Mutating a nanobody against a VRR-NUC domain-containing protein

The target was a VRR-NUC domain-containing protein from Pseudomonadota, possibly just one domain of it: MMTVEKDIEKYLIKRAKEIGALVRKCQWVGHNHCPDRILMLPHMTLWVEVKAPKQKPRAGQQREHERMRQHGQWVTVVASRADVDCLIAKLNDSES

The starting binder was a nanobody: EVQLVESGGGLVQAGGSLRLSCVASGIISRLNNMAWYRQPPGNERDWVATIFRGLTQYADSVKGRFTVSRDNAKNTLYLQMNSLEPEDTATYYCWDQNRNIWGQGTLVTVSS

Predicted complex (target, then binder):
């Protein structure tokens, strides 16, 4: 049986691949709170944390995400298939 | 050679607004992965906002008050700053992350 979080993650992988992203599961060695997935696109790399609906990153995750953003990383959270669709649309929005 | 030049800084009263501009010059015309940082007096440079295509991110301290946007025809990145607070006082820099090029900065002073 697939959890709601696992369903959202599988959907993220599918939609990211459709726009040409290389998708990998990530884990820090020796540190906590690595985001779940990295999406690699030309000129941009994005870290994605997947949560079940109505859930937010825990305080430790939020601190790590902010630290990553301070170092030039894109870090976002998706908690629904709709969040995934919105993210993919924004990544694929080419304003010439 | 690509250069970034910020402008639009100045003195403003708390509650006021400013729009900063960052104009890119050189042989490369597109602004793909761009950010605004700020350095408050005597402090480290802090991330403010980042933009890539339709995707934007904001530091919690500016979320809802600041908006990053771009005009590709003018090779210009903007930072609209509303409801300014004294804590927003800083030199603001734009950064082209892909090229690792920084502008020289524009000073924003918010008086109480």
């Amino acid at each position: 049986m697939m959890t709601v979080e696992k369903d959202i993650e599988k959907y993220l992988i599918k939609r990211a691949k459709e726009i040409g992203a290389l998708v990998r599961k990530c884990q820090w060695v020796g540190h906590n709170h690595c985001p779940d997935r990295i999406l690699m696109l030309p000129h941009m790399t994005l870290w994605v944390e997947v949560k079940a609906p109505k859930q937010k990153p825990r305080a430790g995750q939020q601190r790590e995400h902010e630290r990553m953003r301070q170092h030039g990383q894109w870090v976002t959270v998706v908690a629904s298939r709709a969040d995934v669709d919105c993210l993919i649309a924004k990544l694929n929005d080419s304003e010439s | 050679e690509v250069q970034l030049v910020e402008s639009g800084g100045g003195l403003v009263q708390a509650g006021g607004s400013l729009r900063l501009s960052c104009v890119a010059s050189g042989i490369i015309s597109r602004l793909n992965n761009m950010a605004w940082y700020r350095q408050p007096p005597g402090n480290e440079r802090d991330w403010v906002a980042t933009i890539f295509r339709g995707l934007t991110q904001y530091a919690d301290s500016v979320k809802g008050r600041f908006t990053v946007s771009r005009d590709n025809a003018k090779n210009t990145l903007y930072l609209q700053m509303n409801s300014l607070e004294p804590e927003d006082t800083a030199t603001y820099y734009c950064w082209d992350q892909n090229r690792n090029i920084w502008g020289q900065g524009t000073l924003v002073t918010v008086s109480s």

The site centered on target Trp74, with His43, Met44, Leu87 and Leu91 nearby. Helical Arg69 and Gln70 and the stretch from Lys90 to Ser96 completed it. The nanobody engaged this surface mainly through CDR2, its second binding loop. Numbering is sequential along each chain and follows no antibody scheme. All structures and outcomes here were computed, not measured. Each design was compared with the parent sequence, meaning the best one up to that point.

The first design, G54L/L55S, changed adjacent CDR2 residues. Gly54 shared a backbone hydrogen bond with target Lys90, and Leu55 lay against target Trp74, Leu87 and Lys90. Predicted affinity fell sharply, and the nanobody could not be placed reliably. Serine probably covered the hydrophobic patch poorly, though leucine may also have been too bulky at 54.

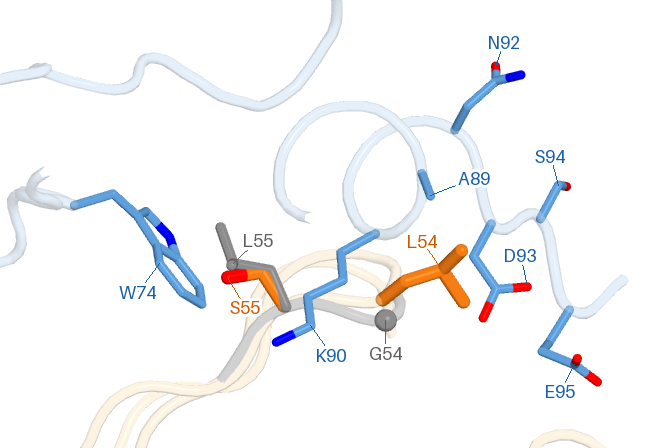
G54L/L55S is overlaid on the parent pose, with old side chains gray, new ones orange and target residues, including Trp74 and Lys90, blue. In every panel, a dashed line is a polar contact in that particular model; the text goes by what most predictions agree on, which may be fewer bonds.

In R30N/Q57N, the original Arg30 touched target Ser96, while Gln57 rested on target Arg69 and Trp74 and hydrogen-bonded to Arg69 and the Val75 backbone. The design ranked far lower, with an uncertain binding mode. Asparagine keeps glutamine's amide but is one carbon shorter, so it may have failed to reach those partners.

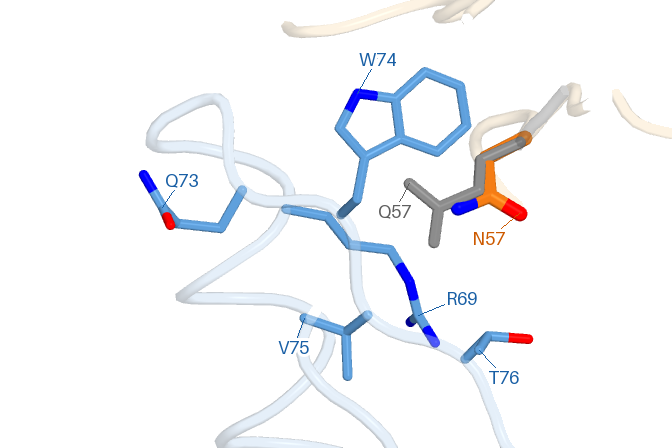
Q57N is shown with target Arg69, Trp74 and Val75.

L55Y/Q97N replaced the leucine on target Trp74, Leu87 and Lys90, along with a CDR3 glutamine that grazed target Gly72. This was expected to be a much weaker binder, and no dependable complex emerged. A rigid aromatic ring may not fit where leucine did.

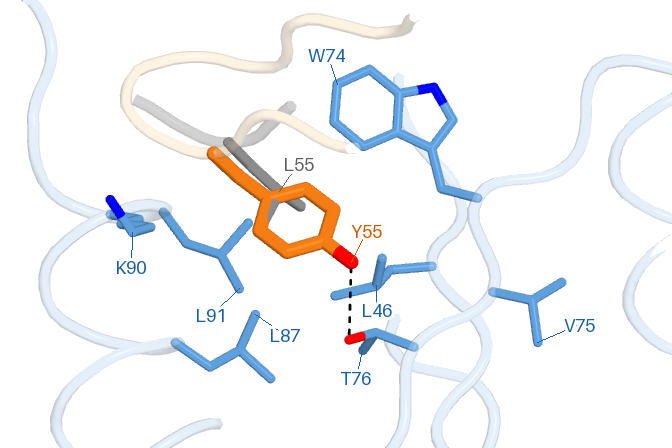
L55Y is shown among target Trp74, Leu87, Lys90 and Leu91.

T50V/T56Y altered two CDR2 threonines: Thr50 sat against target Trp74, which Thr56 only brushed. The pair was expected to hurt badly. Without a trustworthy structure, the loss of a hydroxyl at 50 could not be separated from the added bulk at 56.

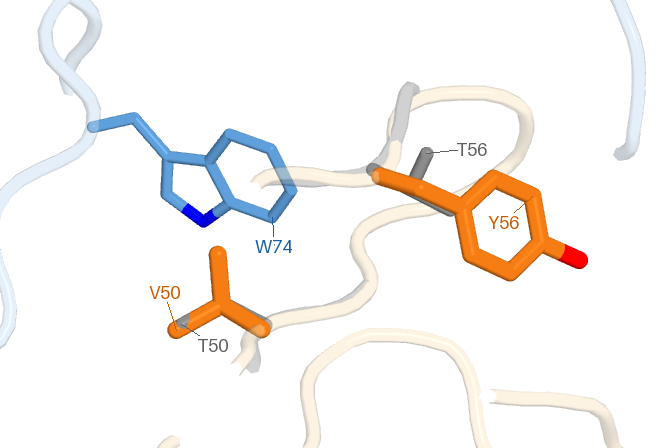
T50V/T56Y is shown beside target Trp74.

N32L/F52Y changed Asn32 in CDR1, which skimmed target His43, and Phe52 in CDR2, which contacted target His43, Met44, Trp74 and Leu91. Predicted affinity rose, and this became the parent sequence. Leu32 settled against His43, while Tyr52 kept all the ring's partners. Either the closer contact at 32 or the added hydroxyl at 52 could have been responsible.

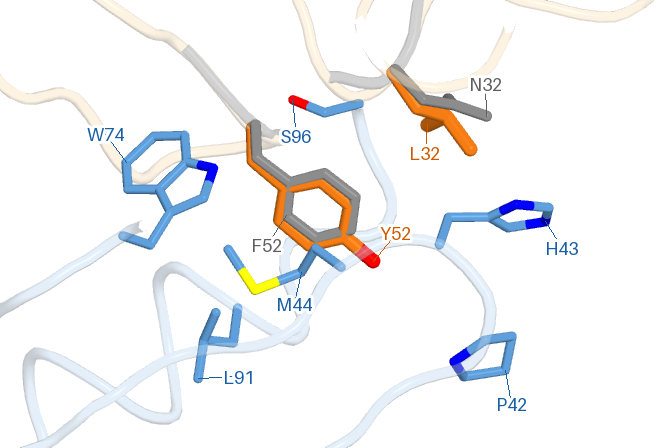
N32L/F52Y is shown with target His43, Met44, Trp74 and Leu91.

Y52A/G54D removed that ring and put a charge at the position bonded to the target Lys90 backbone. It ranked far lower and gave no reliable pose. Alanine would leave hydrophobic surface uncovered, and aspartate might be repelled by nearby target Asp93.

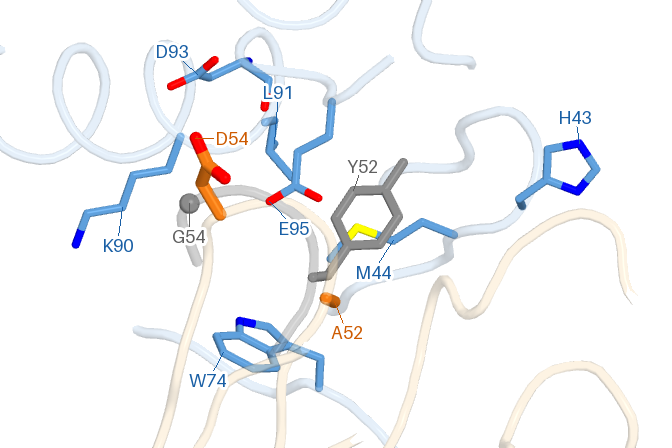
Y52A/G54D is shown with target Met44, Trp74, Lys90 and Asp93.

R30Y/L55E replaced Arg30, now only skirting target Ser94 and Ser96, and Leu55, still on target Trp74, Leu87 and Lys90. Predicted affinity fell steeply, leaving the placement unresolved. Although glutamate could in principle pair with the lysine, burying its charge beside tryptophan and leucine was probably costly.

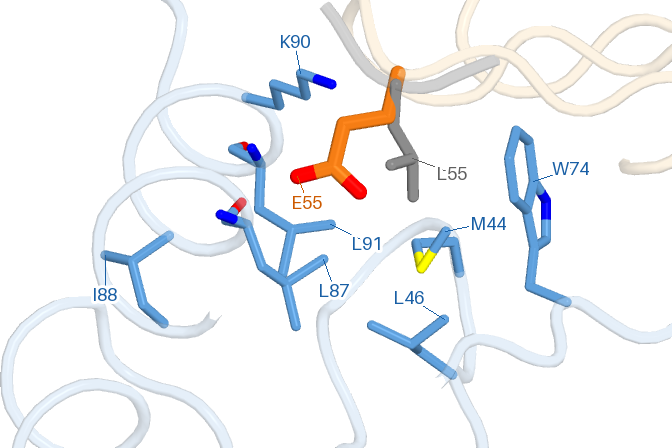
L55E is overlaid on the parent pose near target Trp74, Leu87 and Lys90.

L32G/G54A removed the side chain lying on target His43 and added a methyl group to the glycine bonded to target Lys90. The ranking was essentially unchanged, so the parent sequence stayed. Gly32 made no lasting contact, while Ala54 kept the backbone bond and touched target Lys90 and Asp93. This hinted that Tyr52 mattered more than Leu32 in the earlier gain, unless the two new mutations offset each other.

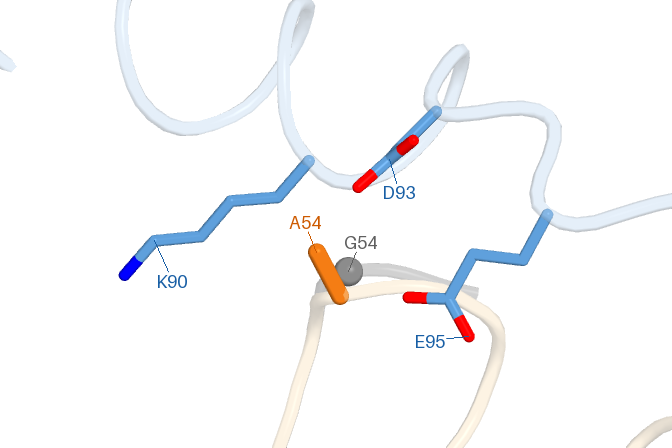
G54A is shown with target Lys90, Asp93 and Glu95.

R30N/G54D changed the same glycine at target Lys90, together with the arginine at the fringe of the target's tail. A much weaker binder was expected. Asn30 found no steady partner, and Asp54 lay against target Lys90 and Asp93 without the backbone bond. That loss and repulsion between the aspartates were the likely causes.

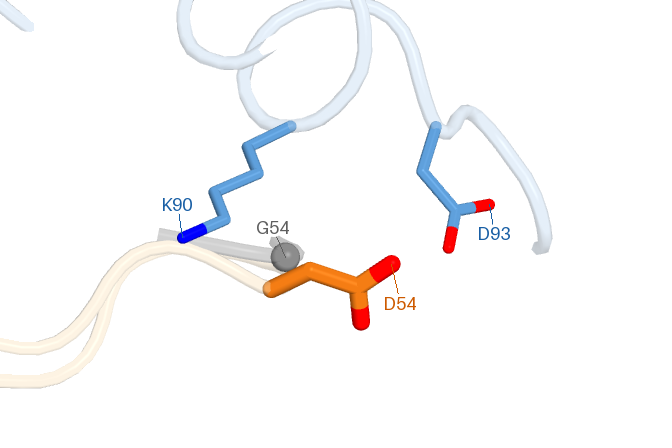
G54D is shown next to target Lys90 and Asp93.

R30S/L32S put serines in place of the peripheral Arg30 and the leucine on target His43. This design ranked lower. Both serines only brushed the target's tail, and binder Asn33, Gln97 and Asn98 lost hydrogen bonds to target Trp74, Gly72 and His43, respectively, although binder Asp60 gained one to target Glu66. Since losing Leu32 had been tolerated before, a wider shift of the interface may explain the result.

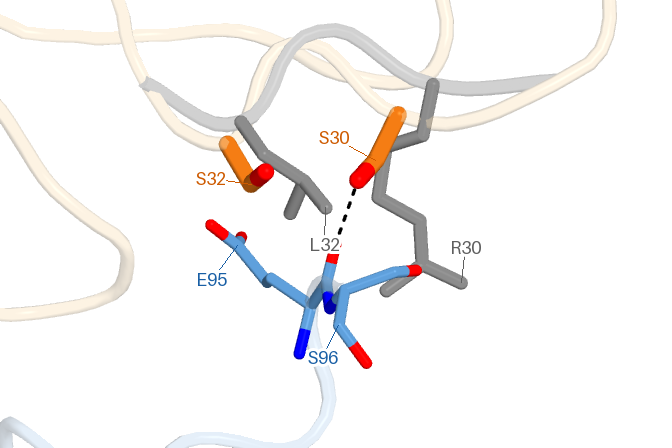
R30S/L32S is shown near target Glu95 and Ser96, with the parent binder overlaid on the new pose.

Y52L/R53H exchanged the ring on target His43, Met44, Trp74 and Leu91, and the arginine alongside target Asp93. The mutations were expected to hurt greatly, and the modelled complex was unreliable. Leucine may be a poor substitute for a broad aromatic face, and mostly neutral histidine would offer the aspartate less attraction.

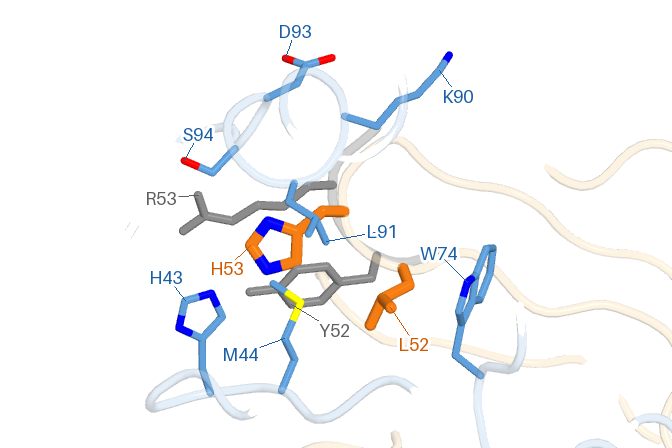
Y52L/R53H is shown with target His43, Trp74, Leu91 and Asp93.

G54A/N98V changed the glycine at target Lys90 and a CDR3 asparagine that touched target His43 and bonded to its backbone. Predicted affinity held about level, and neither mutation was kept. Ala54 behaved as before, while Val98 retained the contact but lost the bond. Binder Gln97 also lost its bond to target Gly72. New bonds from binder Asn33 and Arg53 to the backbones of target His43 and Asp93 may have compensated.

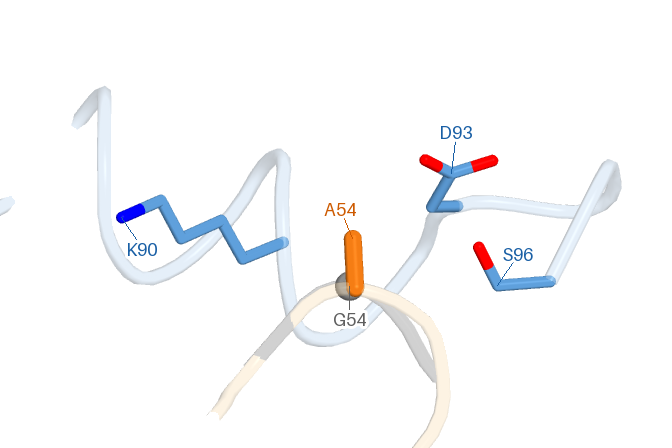
G54A is shown with target Lys90, Asp93 and Ser96.

T50R/G54A paired that same alanine mutation with replacement of the threonine on target Trp74. The design ranked far higher and became the parent sequence. Arg50 lay along target Gly72 and Trp74 and hydrogen-bonded to the backbones of Arg69 and Gln73. Binder Asn33 and Arg53 again gained backbone partners, and Arg53 reached target Asn92, while binder Gln57 and Gln97 lost bonds to target Arg69 and Gly72. Because both earlier G54A designs had ranked level, arginine probably drove the gain, its long side chain carrying hydrogen-bond donors to carbonyls beyond threonine's reach.

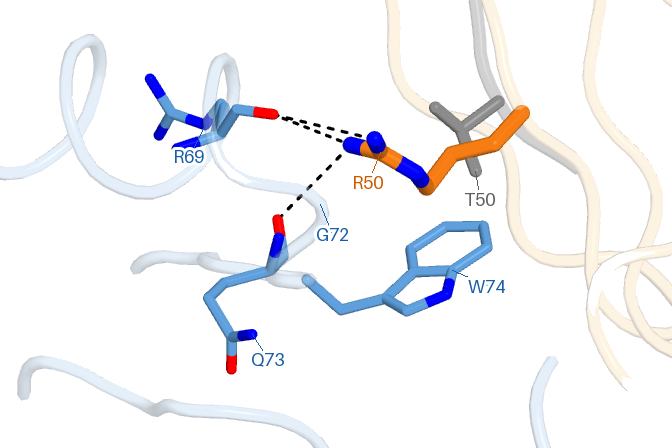
T50R is shown with target Arg69, Gly72, Gln73 and Trp74.

R30G/R50T removed Arg30, by now without a steady partner, and the arginine bonded to target Arg69 and Gln73. Predicted affinity fell a long way. Gly30 also lacked a stable contact, and Thr50 touched only target Trp74, strengthening the case for Arg50.

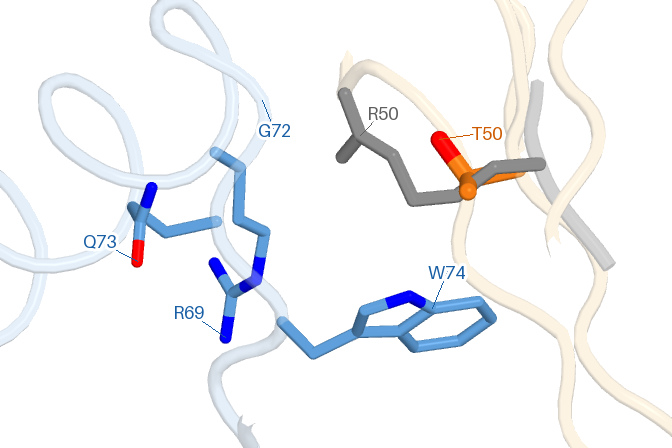
R50T is shown with target Arg69, Gly72, Gln73 and Trp74.

I51M/Y52V changed Ile51, marginally in contact with target Trp74, and the tyrosine spanning target His43, Met44, Trp74 and Leu91. It was expected to be a far weaker binder. Met51 stayed marginal, and Val52 no longer reached His43 or Leu91. New contacts from binder Tyr37, Trp47 and Trp95 around target Gln70 and Gly72 apparently could not make up for the ring.

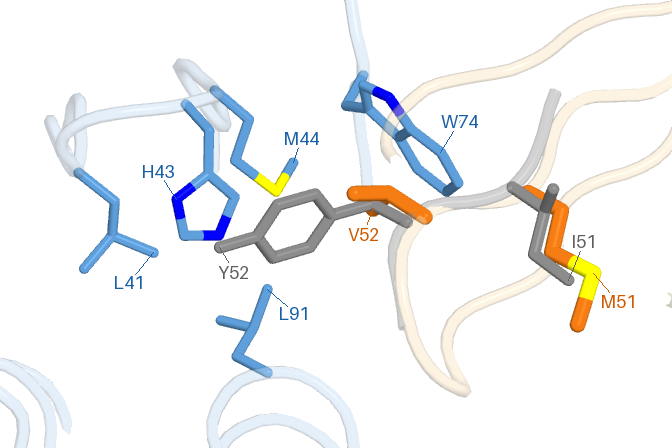
I51M/Y52V is shown with target His43, Met44, Trp74 and Leu91.

L32F/N33G altered two CDR1 residues at target His43, where Leu32 made contact and Asn33 bonded to the backbone. The design ranked lower. Phe32 still touched the histidine, but Gly33 had no stable contact, and binder Arg53 lost its bond to target Leu91 and its contact with Asn92. The missing hydrogen bonds plausibly accounted for the decline.

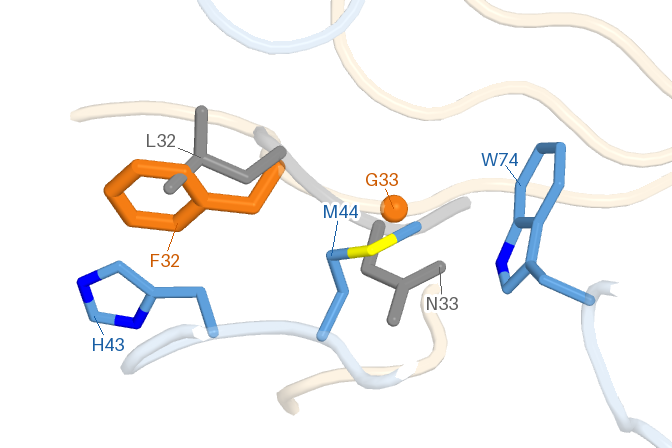
L32F/N33G is shown with target His43, Met44 and Trp74.

The best design overall carried N32L/T50R/F52Y/G54A, ranked far higher than the start and had a confidently predicted interface: EVQLVESGGGLVQAGGSLRLSCVASGIISRLLNMAWYRQPPGNERDWVARIYRALTQYADSVKGRFTVSRDNAKNTLYLQMNSLEPEDTATYYCWDQNRNIWGQGTLVTVSS

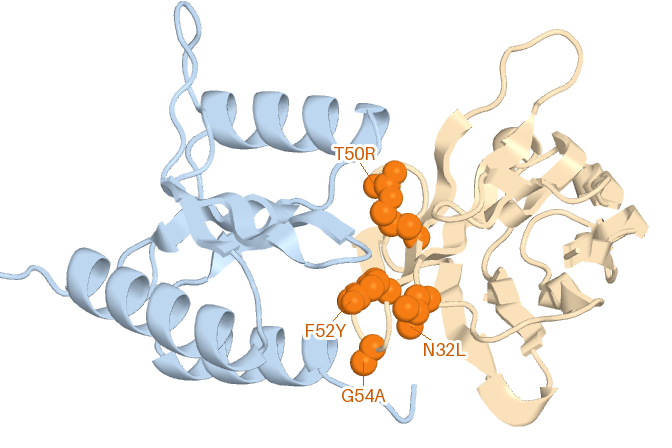
The final complex is shown with the target pale blue, the binder pale orange and the N32L/T50R/F52Y/G54A side chains as orange spheres.

The predictions favored a binder that surrounds target Trp74 and hydrogen-bonds to the nearby backbone. In CDR2, that meant a long donor, arginine, at 50, an aromatic ring at 52, a small uncharged residue at 54 and leucine at 55. Binder Arg53, Gln57 and Asn33 supplied further bonds to the target backbone and appeared worth keeping, while positions 32 and 98 tolerated some change. The predictions argued against smaller aliphatic residues at 52, an acid at 54 beside target Asp93, and polar or aromatic replacements at 55. Every design that replaced binder Arg30 also ranked lower, which its sparse contacts did not explain. Since mutations always came in pairs, each of these preferences remains an inference.